# Substitutions in a minibinder against a Chlorophyta PDZ domain-containing protein

The target, possibly a single domain of this green algal protein: MRVPIGCARYSVSLRKPLGIVLEQDNKSGNIFVAEVKPDGSAARDGKISVGDQLIATSGVIYTTESDYGGATVKGGQQVVRLRVQGETFKTVSAAIGSHPGHMPVQLEFQRCDPAALAAEGGTTGK

The starting design, a three-helix minibinder of 69 residues: MSEEEKRLFEELFEFGFRLFFRAIAEGMSDEEFRRRLRAFYVRRMKEAGFSMKEIEEEVEKFYKMIKGR

The predicted pose of the binder on its target:
């Protein structure tokens, strides 16, 4: 997926509890950071800001060894990347929740310059 | 394997684990999960020229791979 003009993507690796509140925008379907709580790993890490869009999260699945699509998938604990676009809040939460105990969650966010975002939307608060 | 087939199988894999997390989130029965998985596999693999036998084999492989729970 191409990064829109005026936006940058970044990734973090955070131990649970993350201390972030995520919300889904009804119009776009995008999931964004509504709050960063002061007592979680997100606040300690310091990179995440309110308004950042969640692009992807890791999820944990447990597989048996298989020859799938011409590739060998190892048996056991597999960390997979779930793109958030088009997913409900519940599904994204299930993926984050699939991480055992102290396993860090890998999260990818997108942060956009408000001016660039306004121009792309065709709506301006200039 | 051709680049078209590689892209197809990547698409199938991605759909399967997206559906897996949806199934967890929604409390989806195994029967409903298999039904939706098969429907997508049939649609996409028939378009690519695979036989129904090949399609059923791939659906079963994916299902068994993740049903380890």
């Amino acid at each position: 997926m191409r990064v829109p003009i005026g936006c940058a993507r970044y990734s973090v690796s955070l131990r649970k509890p993350l201390g972030i509140v995520l919300e889904q925008d009804n119009k776009s379907g995008n999931i964004f950071v509504a709050e960063v709580k002061p007592d979680g790993s997100a606040a300690r890490d310091g990179k995440i800001s309110v308004g950042d869009q969640l692009i992807a999260t890791s999820g944990v699945i447990y597989t048996t060894e298989s020859d799938y699509g011409g590739a060998t998938v190892k048996g056991g604990q597999q960390v997979v990347r779930l793109r958030v676009q088009g997913e409900t809040f519940k599904t994204v939460s299930a993926a984050i929740g699939s991480h055992p105990g102290h396993m860090p969650v890998q999260l990818e966010f997108q942060r956009c310059d408000p001016a660039a975002l306004a121009a792309e939307g065709g709506t301006t608060g200039k | 394997m051709s680049e078209e087939e590689k892209r197809l199988f990547e698409e199938l894999f991605e759909f399967g684990f997206r559906l897996f997390f949806r199934a967890i989130a929604e409390g989806m029965s195994d029967e409903e999960f298999r039904r939706r998985l098969r429907a997508f596999y049939v649609r996409r693999m028939k378009e690519a020229g695979f036989s129904m036998k090949e399609i059923e084999e791939e659906v079963e492989k994916f299902y068994k791979m993740i049903k380890g729970r």

The site spanned the target's strand residues G59–Y62 and V80–R83, a helix bearing K90, T91, A94, A95 and S98, the loop around Y68, and E87 in another loop. The binder's first helix lay along the strands and helix, while all three of its helices met the Y68 loop. Every structure and verdict here came from calculation, and none from experiment. Each variant was built on and compared with the reference, the best design up to that point.

1. R22I, in the binder's first helix, was predicted to be harmful. The arginine had formed a salt bridge with the target's E87 and rested against T91. Isoleucine kept only the T91 contact, so losing the charge pair was the likely cost.

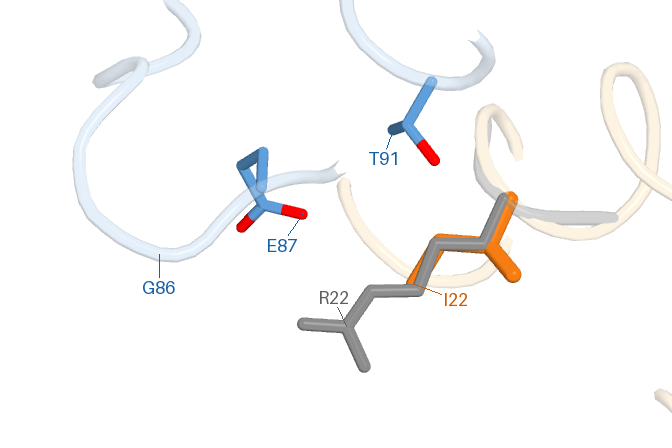
R22I near the target's G86, E87 and T91, with the old side chain gray, the new one orange and target residues blue. These views use one predicted model apiece and draw its polar contacts as dashes; the text follows the consensus of the predictions, so the two can differ.

2. F21I, one position earlier, was also predicted to be harmful. The phenylalanine had covered the target's G59, I61, V80 and A95, whereas isoleucine reached only A95. The binder's R18 also stopped packing against E87. A shorter, branched side chain apparently could not span this hydrophobic patch.

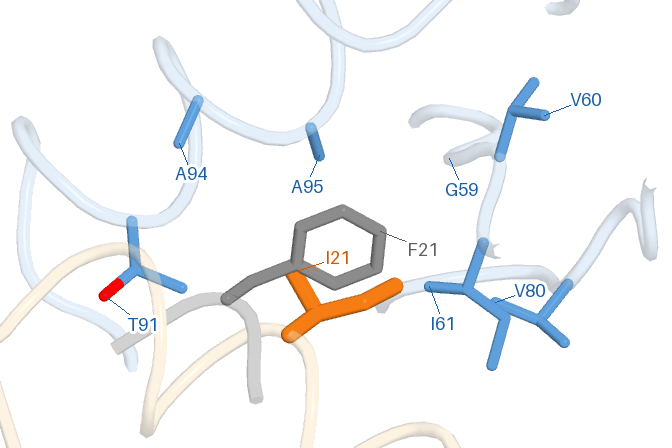
F21I among the target's G59, I61, V80 and A95.

3. F13Y, in the first helix, was predicted to be harmless, with no real gain. Both rings lay against the target's Y68. A backbone hydrogen bond to that residue disappeared and the new hydroxyl found no partner, so the original reference stayed.

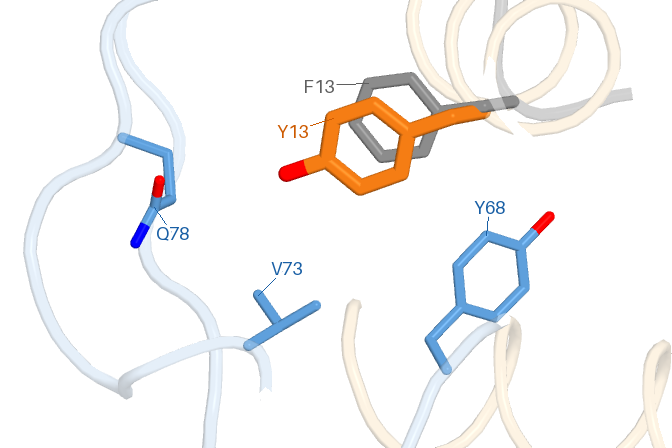
F13Y beside the target's Y68, V73 and Q78.

4. R18H in the first helix, with E56D in the third, was predicted to be helpful, and this variant became the reference. R18 had formed a salt bridge with the target's E87 but also sat close to the positively charged R83. Histidine hydrogen-bonded to E87, kept a bond to the R83 backbone, lost one to the Q85 backbone, and packed against L82, R83 and E87. Relief of charge repulsion was a plausible explanation. Binder position 56 made no lasting target contact in either form, but neither substitution was tested alone.

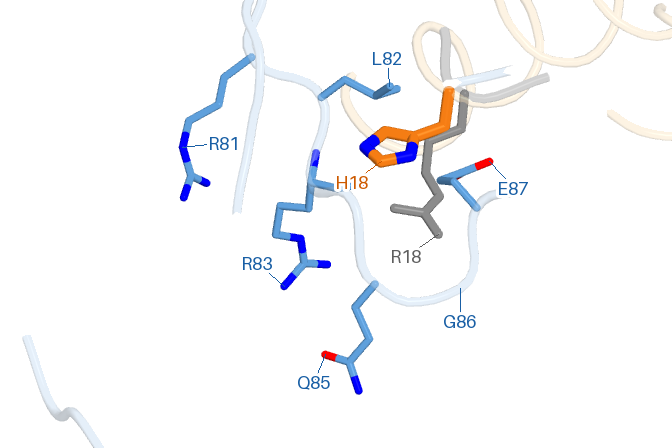
R18H with the target's L82, R83, Q85 and E87.

5. The prediction for E14D with R22H, both in the first helix, was strongly harmful. No reliable binding pose emerged. E14 and R22 had formed salt bridges with the target's R83 and E87, respectively. Aspartate has less reach and histidine is mostly neutral, so both bridges may have suffered.

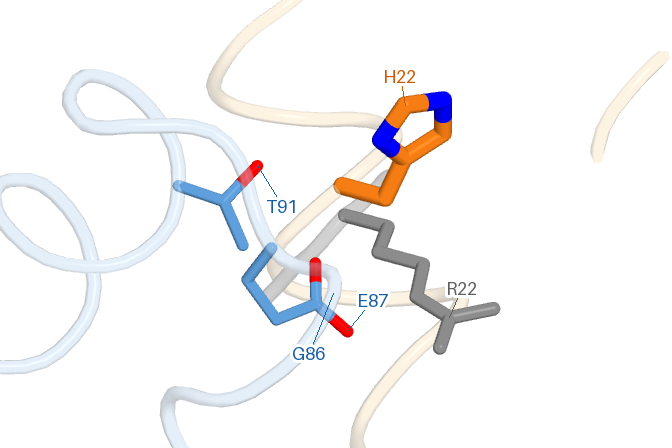
R22H by the target's G86, E87 and T91.

6. Combining F21N with F62N was predicted to be very harmful, and the binder could not be placed with confidence. F21 had lain against the target's G59, I61, A95 and S98, and F62, in the third helix, against Y68. Small polar amides probably replaced too little of the rings' surface, though their separate effects were unknown.

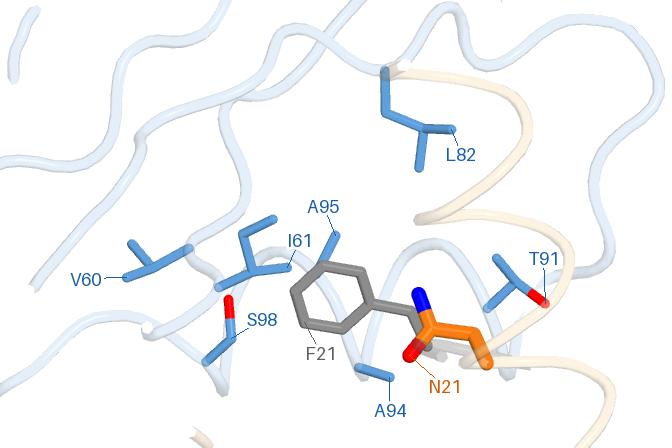
F21N amid the target's I61, L82, A95 and S98.

7. F20L in the first helix and K61R in the third were together predicted to be harmful. Leucine still met the target's I61, and arginine, like lysine, only grazed the target's S66, D67 and Y68. Elsewhere, the binder's F9 lost contact with Y68 and its F21 with S98. A small shift in seating was possible, but contacts at the substituted positions did not explain the decline.

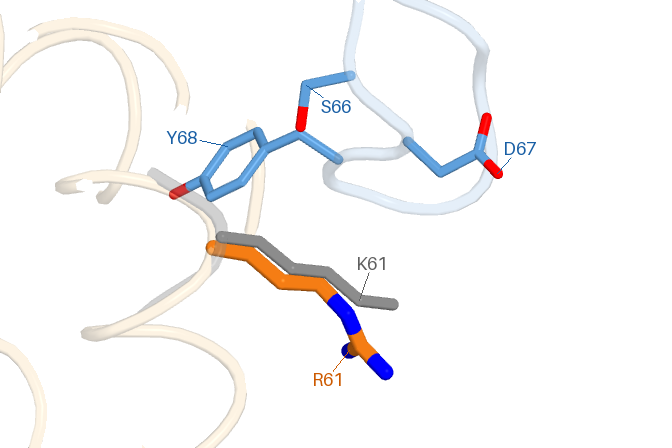
K61R alongside the target's S66, D67 and Y68.

8. E14Q with H18R, a return to the original arginine, was predicted to be severely harmful. Neutral glutamine lost the salt bridge to the target's R83 and only brushed R81. Arginine packed against L82 and E87 without the histidine's hydrogen bonds. The binder's R22 also stopped packing against E87, although F21 gained contact with A94. Removing an acid and adding a base beside the target's R83 probably made the local charge unfavorable.

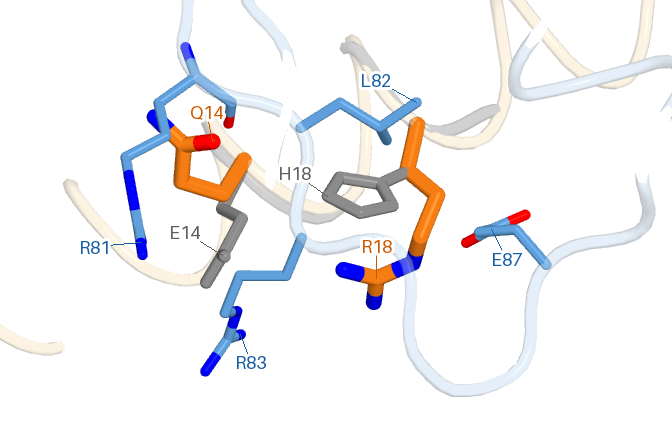
H18R and E14Q facing the target's R81, L82, R83 and E87.

9. Two added hydroxyls, through F21Y and F62Y, were predicted to be harmful. The binder's Y21 kept the phenylalanine's contacts, added the target's A94, and hydrogen-bonded to S98 and the V60 backbone. The binder's Y62 still packed against Y68, and its F17 gained contact with R81. These richer contacts did not account for the outcome.

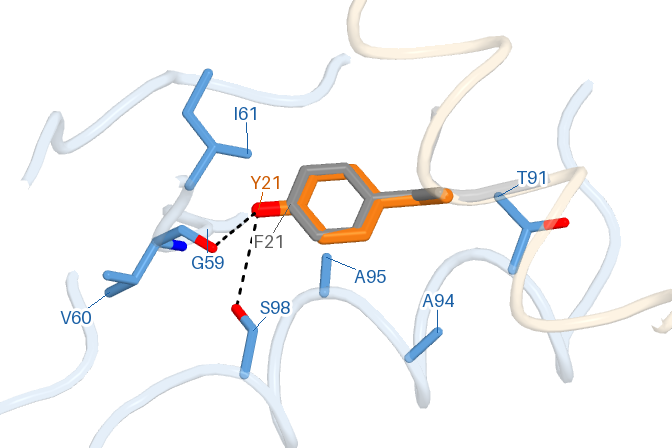
F21Y with the target's V60, I61, A94, A95 and S98.

10. F21R with G68D, in the binder's closing loop, was predicted to be highly harmful and yielded no dependable pose. The glycine had only skimmed the target's T64, while F21 had covered the patch around I61 and A95. A charge on that largely nonpolar surface was a likely problem, though the aspartate could have contributed.

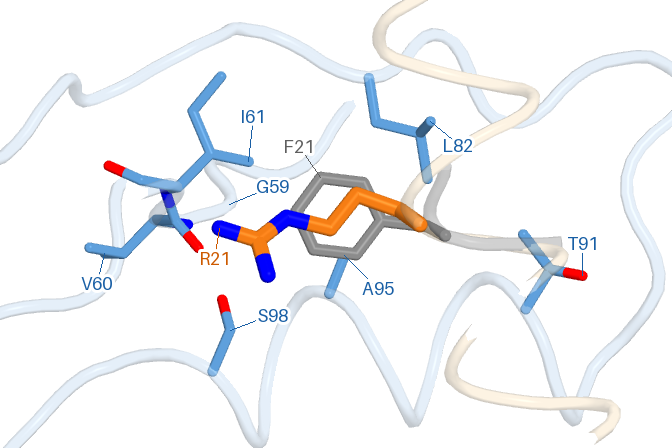
F21R, laid onto the earlier design's pose, near the target's G59, I61, A95 and S98.

11. On its own, F62Y was predicted to be helpful and was carried into the reference. Either ring packed against the target's Y68, so the contacts left the gain unexplained. The result did point to F21Y as the liability in variant 9, perhaps because burying its hydroxyl cost more than the new hydrogen bonds repaid.

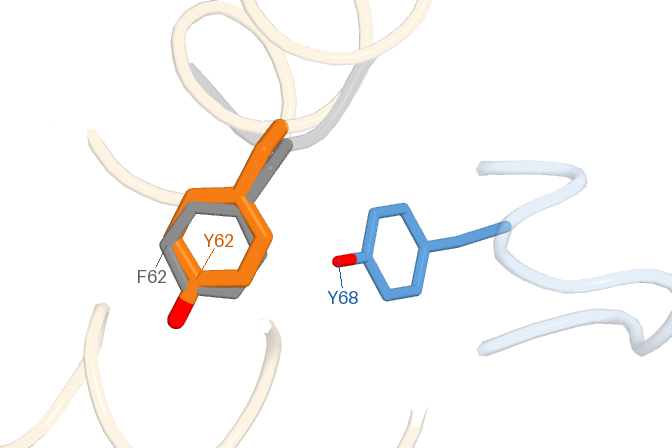
F62Y next to the target's Y68.

12. A25F, late in the first helix, was predicted to be very harmful, leaving no trustworthy pose. Alanine had fitted against K90 and T91 on the target's helix. There was probably no room for a ring where the two helices met.

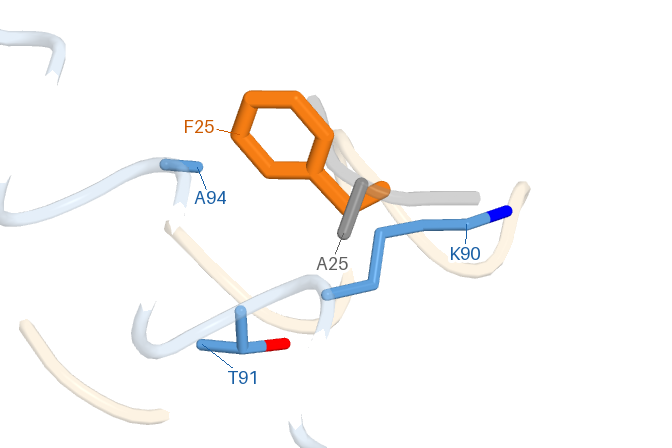
A25F at the target's K90, T91 and A94.

13. Pairing F17I in the first helix with Y41H in the second was predicted to be helpful, and both joined the reference. Isoleucine kept contact with the target's V80 but gave up R81. Histidine, like tyrosine, packed against and hydrogen-bonded to Y68. The binder's K61 gained a salt bridge with D67, while its I24 lost contact with A94. The smaller side chains may have let the binder settle against the loop, but neither could be credited alone.

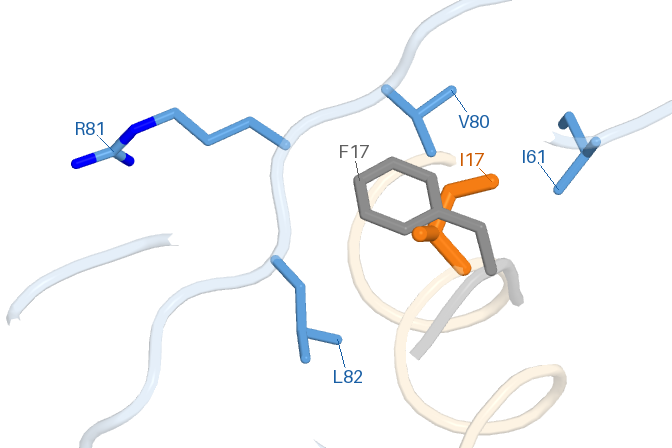
F17I near the target's I61, V80, R81 and L82.

14. R22S with K61L was predicted to be harmful. Serine hardly reached the target's E87 and T91. Leucine kept contact with Y68 and made a backbone hydrogen bond to S66, but could not pair with D67. The binder's K64 also lost its backbone bond to T64. Removing salt bridges at both ends of the site was the likely cause.

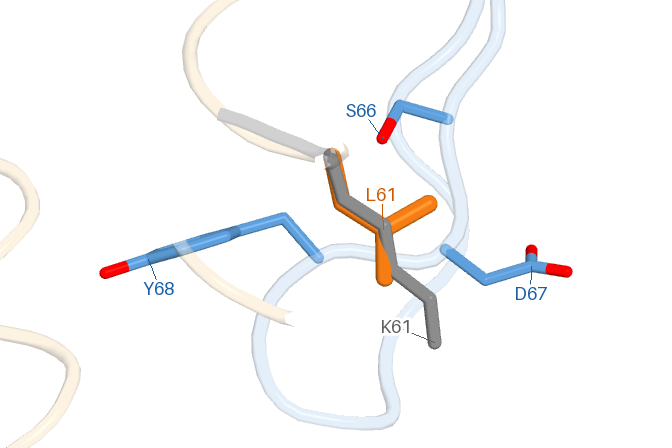
K61L beside the target's S66, D67 and Y68.

15. For R22K with H41L, the predicted effect was strongly harmful. Lysine kept the charge yet scarcely touched the target's E87 and T91, and leucine lost both the packing and the hydrogen bond with Y68. The binder's E58 also left Y68, and its K61 lost the D67 salt bridge. New contacts from the binder's F13 to V80 and I17 to the target's I61 evidently did not compensate.

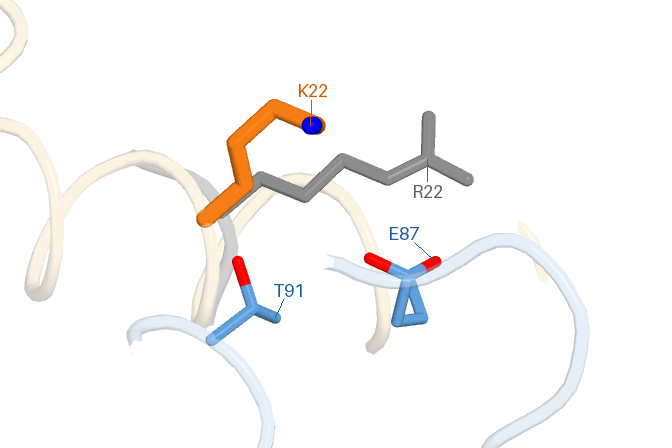
R22K by the target's E87 and T91.

16. F13M with R22S was predicted to be harmful. Methionine packed against the target's Y68, which F13 had by then only grazed, but serine lost E87 and barely met T91. The binder's A25 lost contact with T91, and its K61 traded the D67 salt bridge and packing for hydrogen bonds involving the backbone at S66 and D67. Losing the E87 bridge fitted the earlier results, although F13M was never isolated.

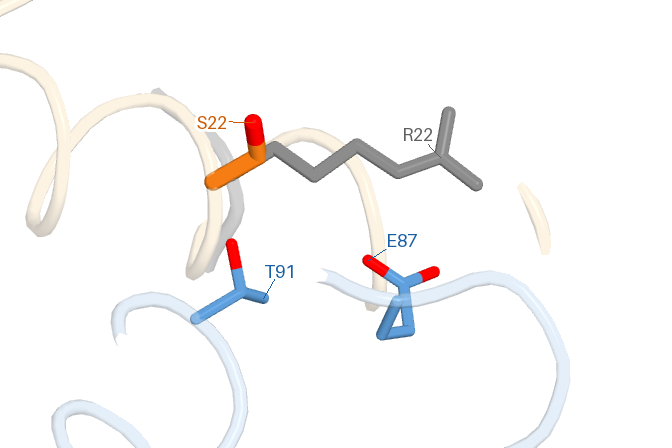
R22S near the target's E87 and T91.

The best design was variant 13, carrying F17I, R18H, Y41H, E56D and F62Y. It was predicted to be far better than the start, with a confidently modelled interface.

Its sequence: MSEEEKRLFEELFEFGIHLFFRAIAEGMSDEEFRRRLRAFHVRRMKEAGFSMKEIDEEVEKYYKMIKGR

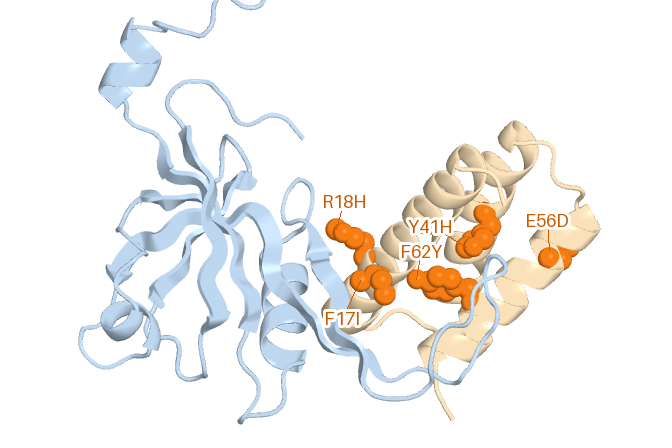
The final complex, with the target pale blue, the binder pale orange and side chains that differ from the start as orange spheres.

The predictions favored phenylalanine at binder position 21, covering the target's patch around G59, I61 and A95, flanked by the hydrophobic I17 and F20. Every variant with a smaller, polar or charged residue at 21 fared worse, even when it added hydrogen bonds. Against the target's K90 and T91, they favored a small alanine at binder position 25 over a bulky ring.

Along the charged edge, the favored binder residues were E14 opposite the target's R83, R22 opposite E87, and a mostly neutral histidine at 18 bonding to both. No replacement for R22 kept its salt bridge, including lysine. Shortening or neutralizing E14 was also disfavored, though only tested in pairs.

Around the target's Y68, the predictions favored a hydrogen-bonding ring at binder position 41 and tyrosine at 62. The binder's K61 paired with D67, and its K64 and M65 held the target's T64 through backbone hydrogen bonds. The changes to avoid were those that stripped these rings or salt bridges, crowded position 25, or added positive charge beside the target's R83.